The binder, an antibody Fv, covered a patch of strand, short helix and charged loop on large ribosomal subunit protein bL25 (rplY) from Marinomonas sp.

Target: MSLSINAVARTQEGKGASRRLRNEGLVPAVIYGGETAPVSISFKDNELLKAVGTPGFLTGLVEVTVEGKTEQVLVKALQRHPSTGAVMHMDLQRAQADKAITTRVPLSFINAAQSEGVSKQGGRLTVESKLAEVRCLPANLPEVLTVDVIKGQLDQIFHLSDVILPEGVELVSLLKGEDHDQPIARIGKSKR

Starting design: VH: QVQLVQSGAEVKKPGASVKLSCKASGYTFTKYYINWVRQAPGKGLEWIARINPNRGKTYYNEKFKGRATLTADKSTSTAYMQLSSLRSEDTAVYFCARDTYYYDSGLYPEYFDYWGQGTTVTVSS VL: DIVMTQSPSSLSASVGDRVTITCKASQDISSYVAWYQQKPGKAPKALIYAASSLQSGVPDRFTGSGSGTDFTLTISSLQPEDFADYFCQQSYDTPYTFGGGTKVEIK

Modelled complex:
């Protein structure tokens, strides 16, 4: 099921206009990037709240429909009210099908409990990075990247090069060479 | 305090080689990359190469590959760049700069936080 | 190679003016942008890293913004010591590349 949301174009801008929109149950946002000028839009607060709670909305491609015209975008910035958590503003970047995008994708570490480091050597998996930055065409953007730690030993460190990559997906750090192969998790001695 | 002190000005004839030095102090030399950047008179900045001083591994801008050679001496905390087959177009100020990568692995993206004072290389017939 | 297109190439401004300098990358480089100030005969000095983070010791009148392909450096109230050249630099992929520079001159 594709992630999608409807939006309304807005012509009023500035902090006063944004405050009035929020008082009316609307969340201001901007779509930018690509070859066209930025477009100011608003979302219905209740629809946006539901969408933000949907897995993949903040980390994946989203279809935004404005006055019958649909664009693919990525959520690049989100401002929340400090006490209520309500979304106050969103920045959206256009994704073009023939141009690579850079975004952060969640990491999933699997099989830690079955590893020798954890099951037999008294170790515990400590995750140091929950996200990895990728470059790919929009159609190749994965929802999650997997790191299989089944062969992990006590004191072993896992790196970006241990991430299982789908076809067409590159890790941004590794574009600069093997010496940018940063640690992402380790199996260390458990203290409790 | 971090400091990068570069060798003095050089005047060379076309076809010669030059070897520039960059002495680091105030930090653990082997924890950070050293980059070399040049600036021709009245021009912008051009990245040449970088070296990991701990292992000596180098990465070159393809434009300079084959002419530029980076080395590092851990015992003196000094990085070197040799540029061979000099031409008048190589007349520039050459900078060394510290990369934030290893020590601040949580600083992402990396950048050049400290620069040497520059070495002027003049190539004239 | 990633091309950083910086504009304007020069500008004239008065003390107290708000100054904006832009860089456009030839591809999405996320936030892998730094901004440097360079005075005549001197090495560049880092102002902004990671597109928007202020380097230690740099006045807060300097701000950086942007992500993806479009980046800006803003000086909110220009001071006499701010007349200099400014460069953006990408560190997303090698070769690292710089914008063509912006000379900020007193009007």

All structures and effects on binding were computed, not measured. Numbering is sequential along each chain; binder residues are marked HC (heavy chain) or LC (light chain), and unmarked residues belong to the target.

Initially, HC R50 formed a salt bridge with D179, and HC E110 another with K176. The light chain lay across T102, E133, R135, V172 and L175.

Variant 1. Once HC R55S and HC Y101W were introduced, the binder was predicted to be neither tighter nor weaker. The tryptophan, in CDR-H3, still rested against H180 but lost the tyrosine's hydrogen bond to the D179 backbone. HC 55, in CDR-H2, made no stable contact either way. LC D93 gained a salt bridge with R135, but the starting sequence remained the working design.

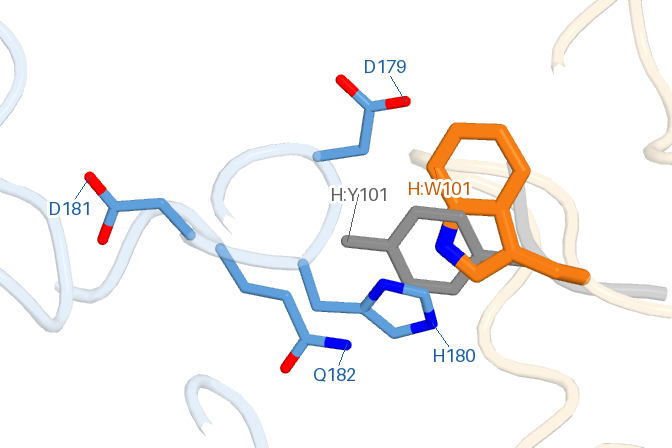
HC Y101W beside D179, H180 and Q182, with the old side chain gray, the new one orange and target residues blue. Only one of the repeated predictions is pictured each time, with dashes for its possible hydrogen bonds; the text follows the consensus of the predictions, so the two can differ.

Variant 2. For predicted binding, HC Y108K was neutral. Neither the ring nor the added positive charge engaged the target steadily from this CDR-H3 position, and the mutation was dropped.

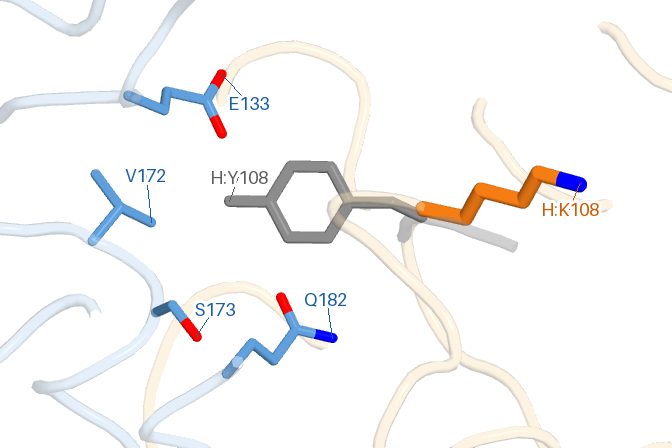
HC Y108K with E133, V172, S173 and Q182.

Variant 3. Together, HC D104E and LC D93E increased predicted affinity, giving a new working design. In CDR-L3, the glutamate kept the aspartate's contact with L175 and added a salt bridge to R135. LC Q27 also hydrogen-bonded to R135, and LC T94 paired backbones with L175. HC 104 had no stable contact before or after, so the longer reach at LC 93 seemed the likelier cause.

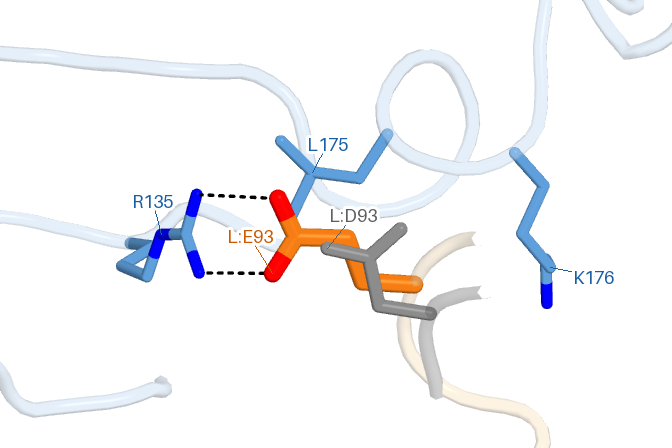
LC D93E with R135, L175 and K176.

Variant 4. The HC I34M and HC G106P substitutions were neutral for modelled affinity and were not kept. Proline, which has no backbone NH, lay against Q182 where glycine had made a backbone hydrogen bond. HC 34, in CDR-H1, stayed off the interface, while neighbouring HC Y33 lost its hold on D179.

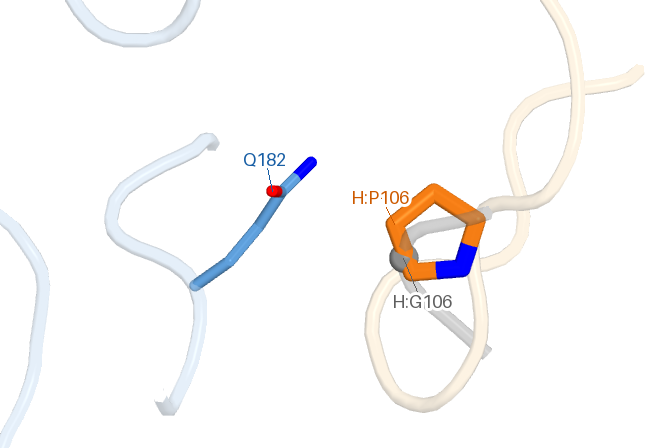
HC G106P beside Q182.

Variant 5. With HC R55S and HC E104D in place, predicted binding was about the same, and the working design stood. HC 55 again had no partner, and the restored aspartate only grazed P183. That this reversion was tolerated supported LC D93E as the source of the earlier gain.

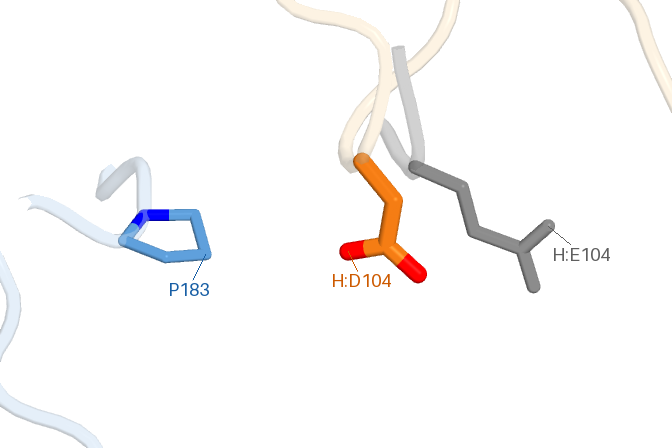
HC E104D beside P183.

Variant 6. For computed binding, the combination of HC N35H, HC R55T, HC Y101W, HC L107G and LC S31N was slightly beneficial, and it became the working design. HC W101 spanned H180 and Q182, where tyrosine had covered only H180; the other four positions had no stable contacts before or after. The larger ring may have helped, but it had brought no gain in variant 1.

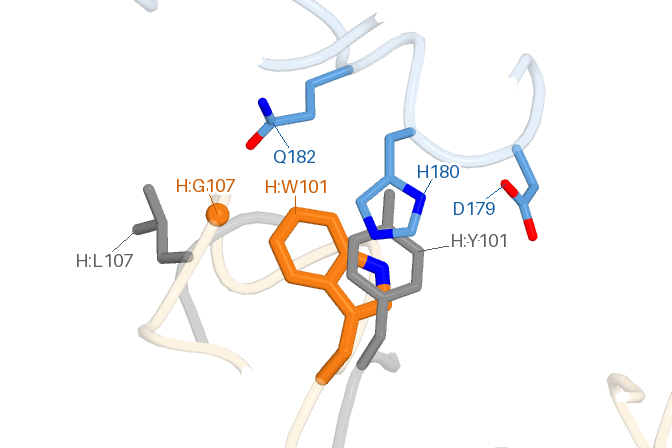
HC Y101W and HC L107G with D179, H180 and Q182.

Variant 7. The HC R50W, HC W101L and HC G106Q changes sharply decreased predicted affinity and were discarded. In CDR-H2, tryptophan merely lay against D179, giving up arginine's salt bridge and its hydrogen bond to the K176 backbone. Leucine scarcely reached H180 and Q182. New hydrogen bonds from HC Q106 to S129 and the P183 backbone did not compensate, nor did a salt bridge from HC K57 to D179. Losing the arginine, the broad ring at HC 101, or both probably caused the fall.

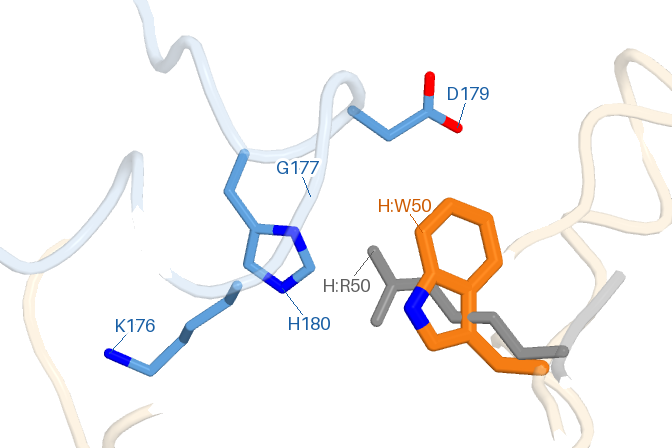
HC R50W with K176, G177, D179 and H180.

Variant 8. The HC S105P and HC G106S substitutions left expected affinity about level and were not retained. Proline brushed E128, S129, Q182 and P183 from a previously unengaged CDR-H3 position. HC 106 went from a glancing contact with Q182 to a backbone hydrogen bond.

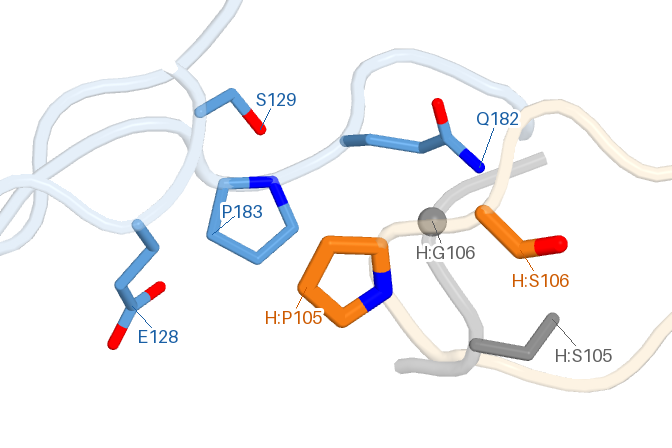
HC S105P and HC G106S near E128, S129, Q182 and P183, with the old binder laid onto the new pose.

Variant 9. Once HC T55S, HC Y102T, HC S105P and HC G106S were introduced, modelled binding neither tightened nor weakened, so the working design stayed. Proline met E128 and made a backbone hydrogen bond to S129. HC T102 skimmed Q182, and neither new serine had a stable partner. Lost light-chain hydrogen bonds to R135 and K176 may have offset the additions.

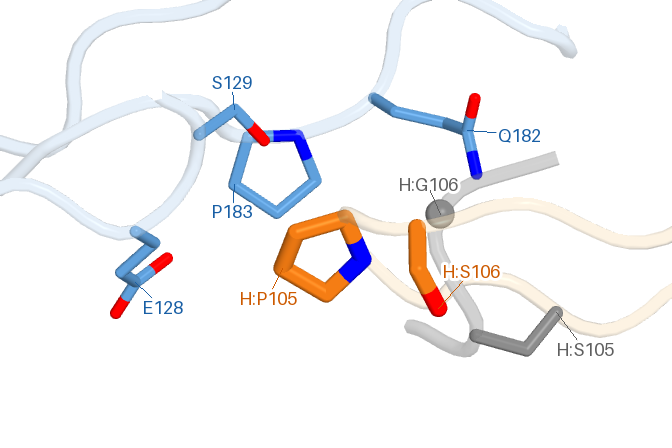
HC S105P and HC G106S with E128, S129, Q182 and P183, the old binder superposed on the new pose.

Variant 10. For predicted binding, HC H35N with HC S105P and HC G106S was neutral and was set aside. Proline settled against E128 and P183, HC 106 still only grazed Q182, and HC 35 remained out of contact. H180 gained contacts with HC Y33 and HC R50, while HC W101 slipped off Q182.

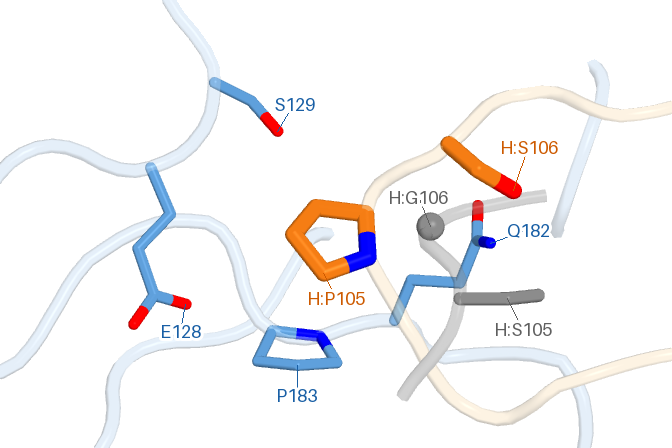
HC S105P and HC G106S beside E128, S129, Q182 and P183, with the old binder overlaid on the new pose.

Variant 11. The HC H35N, HC Y102T, HC S105P and HC Y111W changes slightly increased computed affinity and were carried forward. Proline lay against E128 and threonine brushed Q182, both from previously unengaged positions. HC 35 and HC 111 had no stable contact in either form. Nearby, HC E110 gained a salt bridge with K176 and contact with H180, suggesting an indirect effect on loop positioning, though no single mutation could be credited.

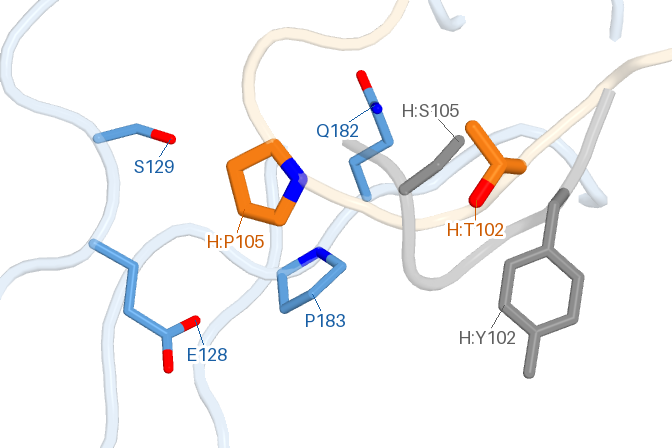
HC S105P and HC Y102T with E128, S129, Q182 and P183, the old binder laid onto the new pose.

Variant 12. The LC Y96E substitution reduced predicted affinity and was rejected. This CDR-L3 tyrosine had lain against K176, and glutamate formed a salt bridge with it instead. However, K176 now sat close to the like charge of HC R50, and contacts with H180, T102 and E133 were lost. With HC E110 already pairing with the lysine, a second acid was probably worth less than the ring.

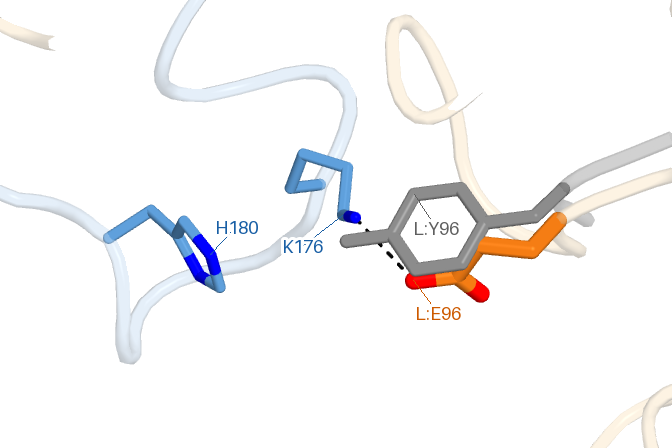
LC Y96E with K176 and H180.

Variant 13. Once HC Y59Q and HC T102L were introduced, the binder was predicted to be weaker, and neither was kept. The CDR-H2 tyrosine had rested on G177, whereas glutamine only skimmed K176 and G177. Leucine lost threonine's slight contact with Q182, and two light-chain contacts with E133 disappeared. A flat ring plausibly suited the exposed glycine backbone, although the two mutations were not separated.

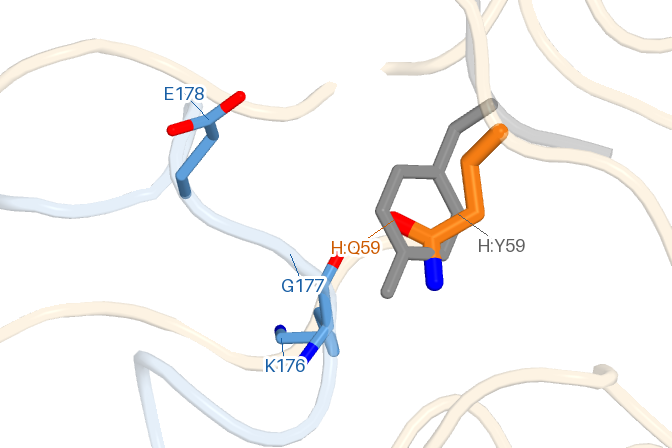
HC Y59Q with K176, G177 and E178.

Variant 14. For modelled binding, HC G106S with HC W111Y was neutral, leaving the working design unchanged. Neither position engaged the target before or after, and only the packing of HC E110 against H180 was lost. Tryptophan at HC 111 therefore appeared dispensable.

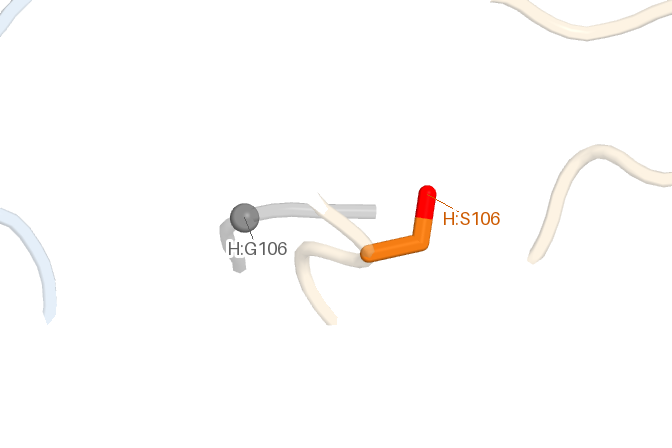
HC G106S, with no target residue close enough to draw.

The best design was variant 11, predicted to bind far better than the start, with a confidently modelled interface. It carried HC R55T, Y101W, Y102T, D104E, S105P, L107G and Y111W, plus LC S31N and D93E.

Final design: VH: QVQLVQSGAEVKKPGASVKLSCKASGYTFTKYYINWVRQAPGKGLEWIARINPNTGKTYYNEKFKGRATLTADKSTSTAYMQLSSLRSEDTAVYFCARDTWTYEPGGYPEWFDYWGQGTTVTVSS VL: DIVMTQSPSSLSASVGDRVTITCKASQDISNYVAWYQQKPGKAPKALIYAASSLQSGVPDRFTGSGSGTDFTLTISSLQPEDFADYFCQQSYETPYTFGGGTKVEIK

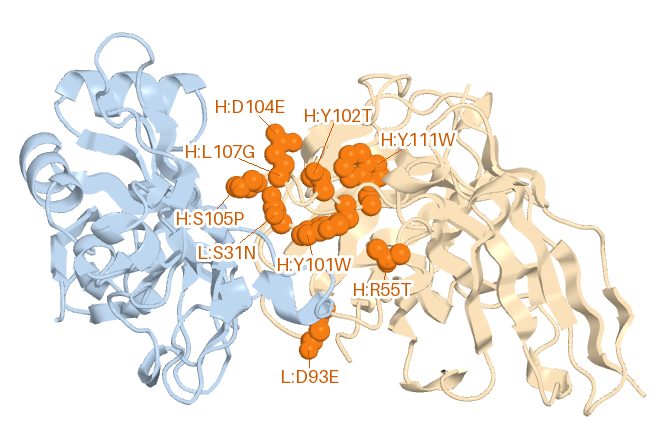
The final complex, with the target pale blue, the binder pale orange and side chains that differ from the start as orange spheres.

Overall, the predictions favored three charge pairs: arginine at HC 50 for D179, glutamate at HC 110 for K176, and glutamate at LC 93 for R135. Around these they favored aromatic side chains, with HC Y33 and HC W101 over D179, H180 and Q182, HC Y59 on G177, and LC Y96 against K176. LC D28, LC S30, LC Y32 and LC Y92 held the strand surface around T102 and E133, but were never varied. The changes to avoid were an acid at LC 96 and combinations that removed HC R50 or the rings at HC 59 and HC 101. Extra contacts from HC 104–106 offered little predicted benefit by themselves.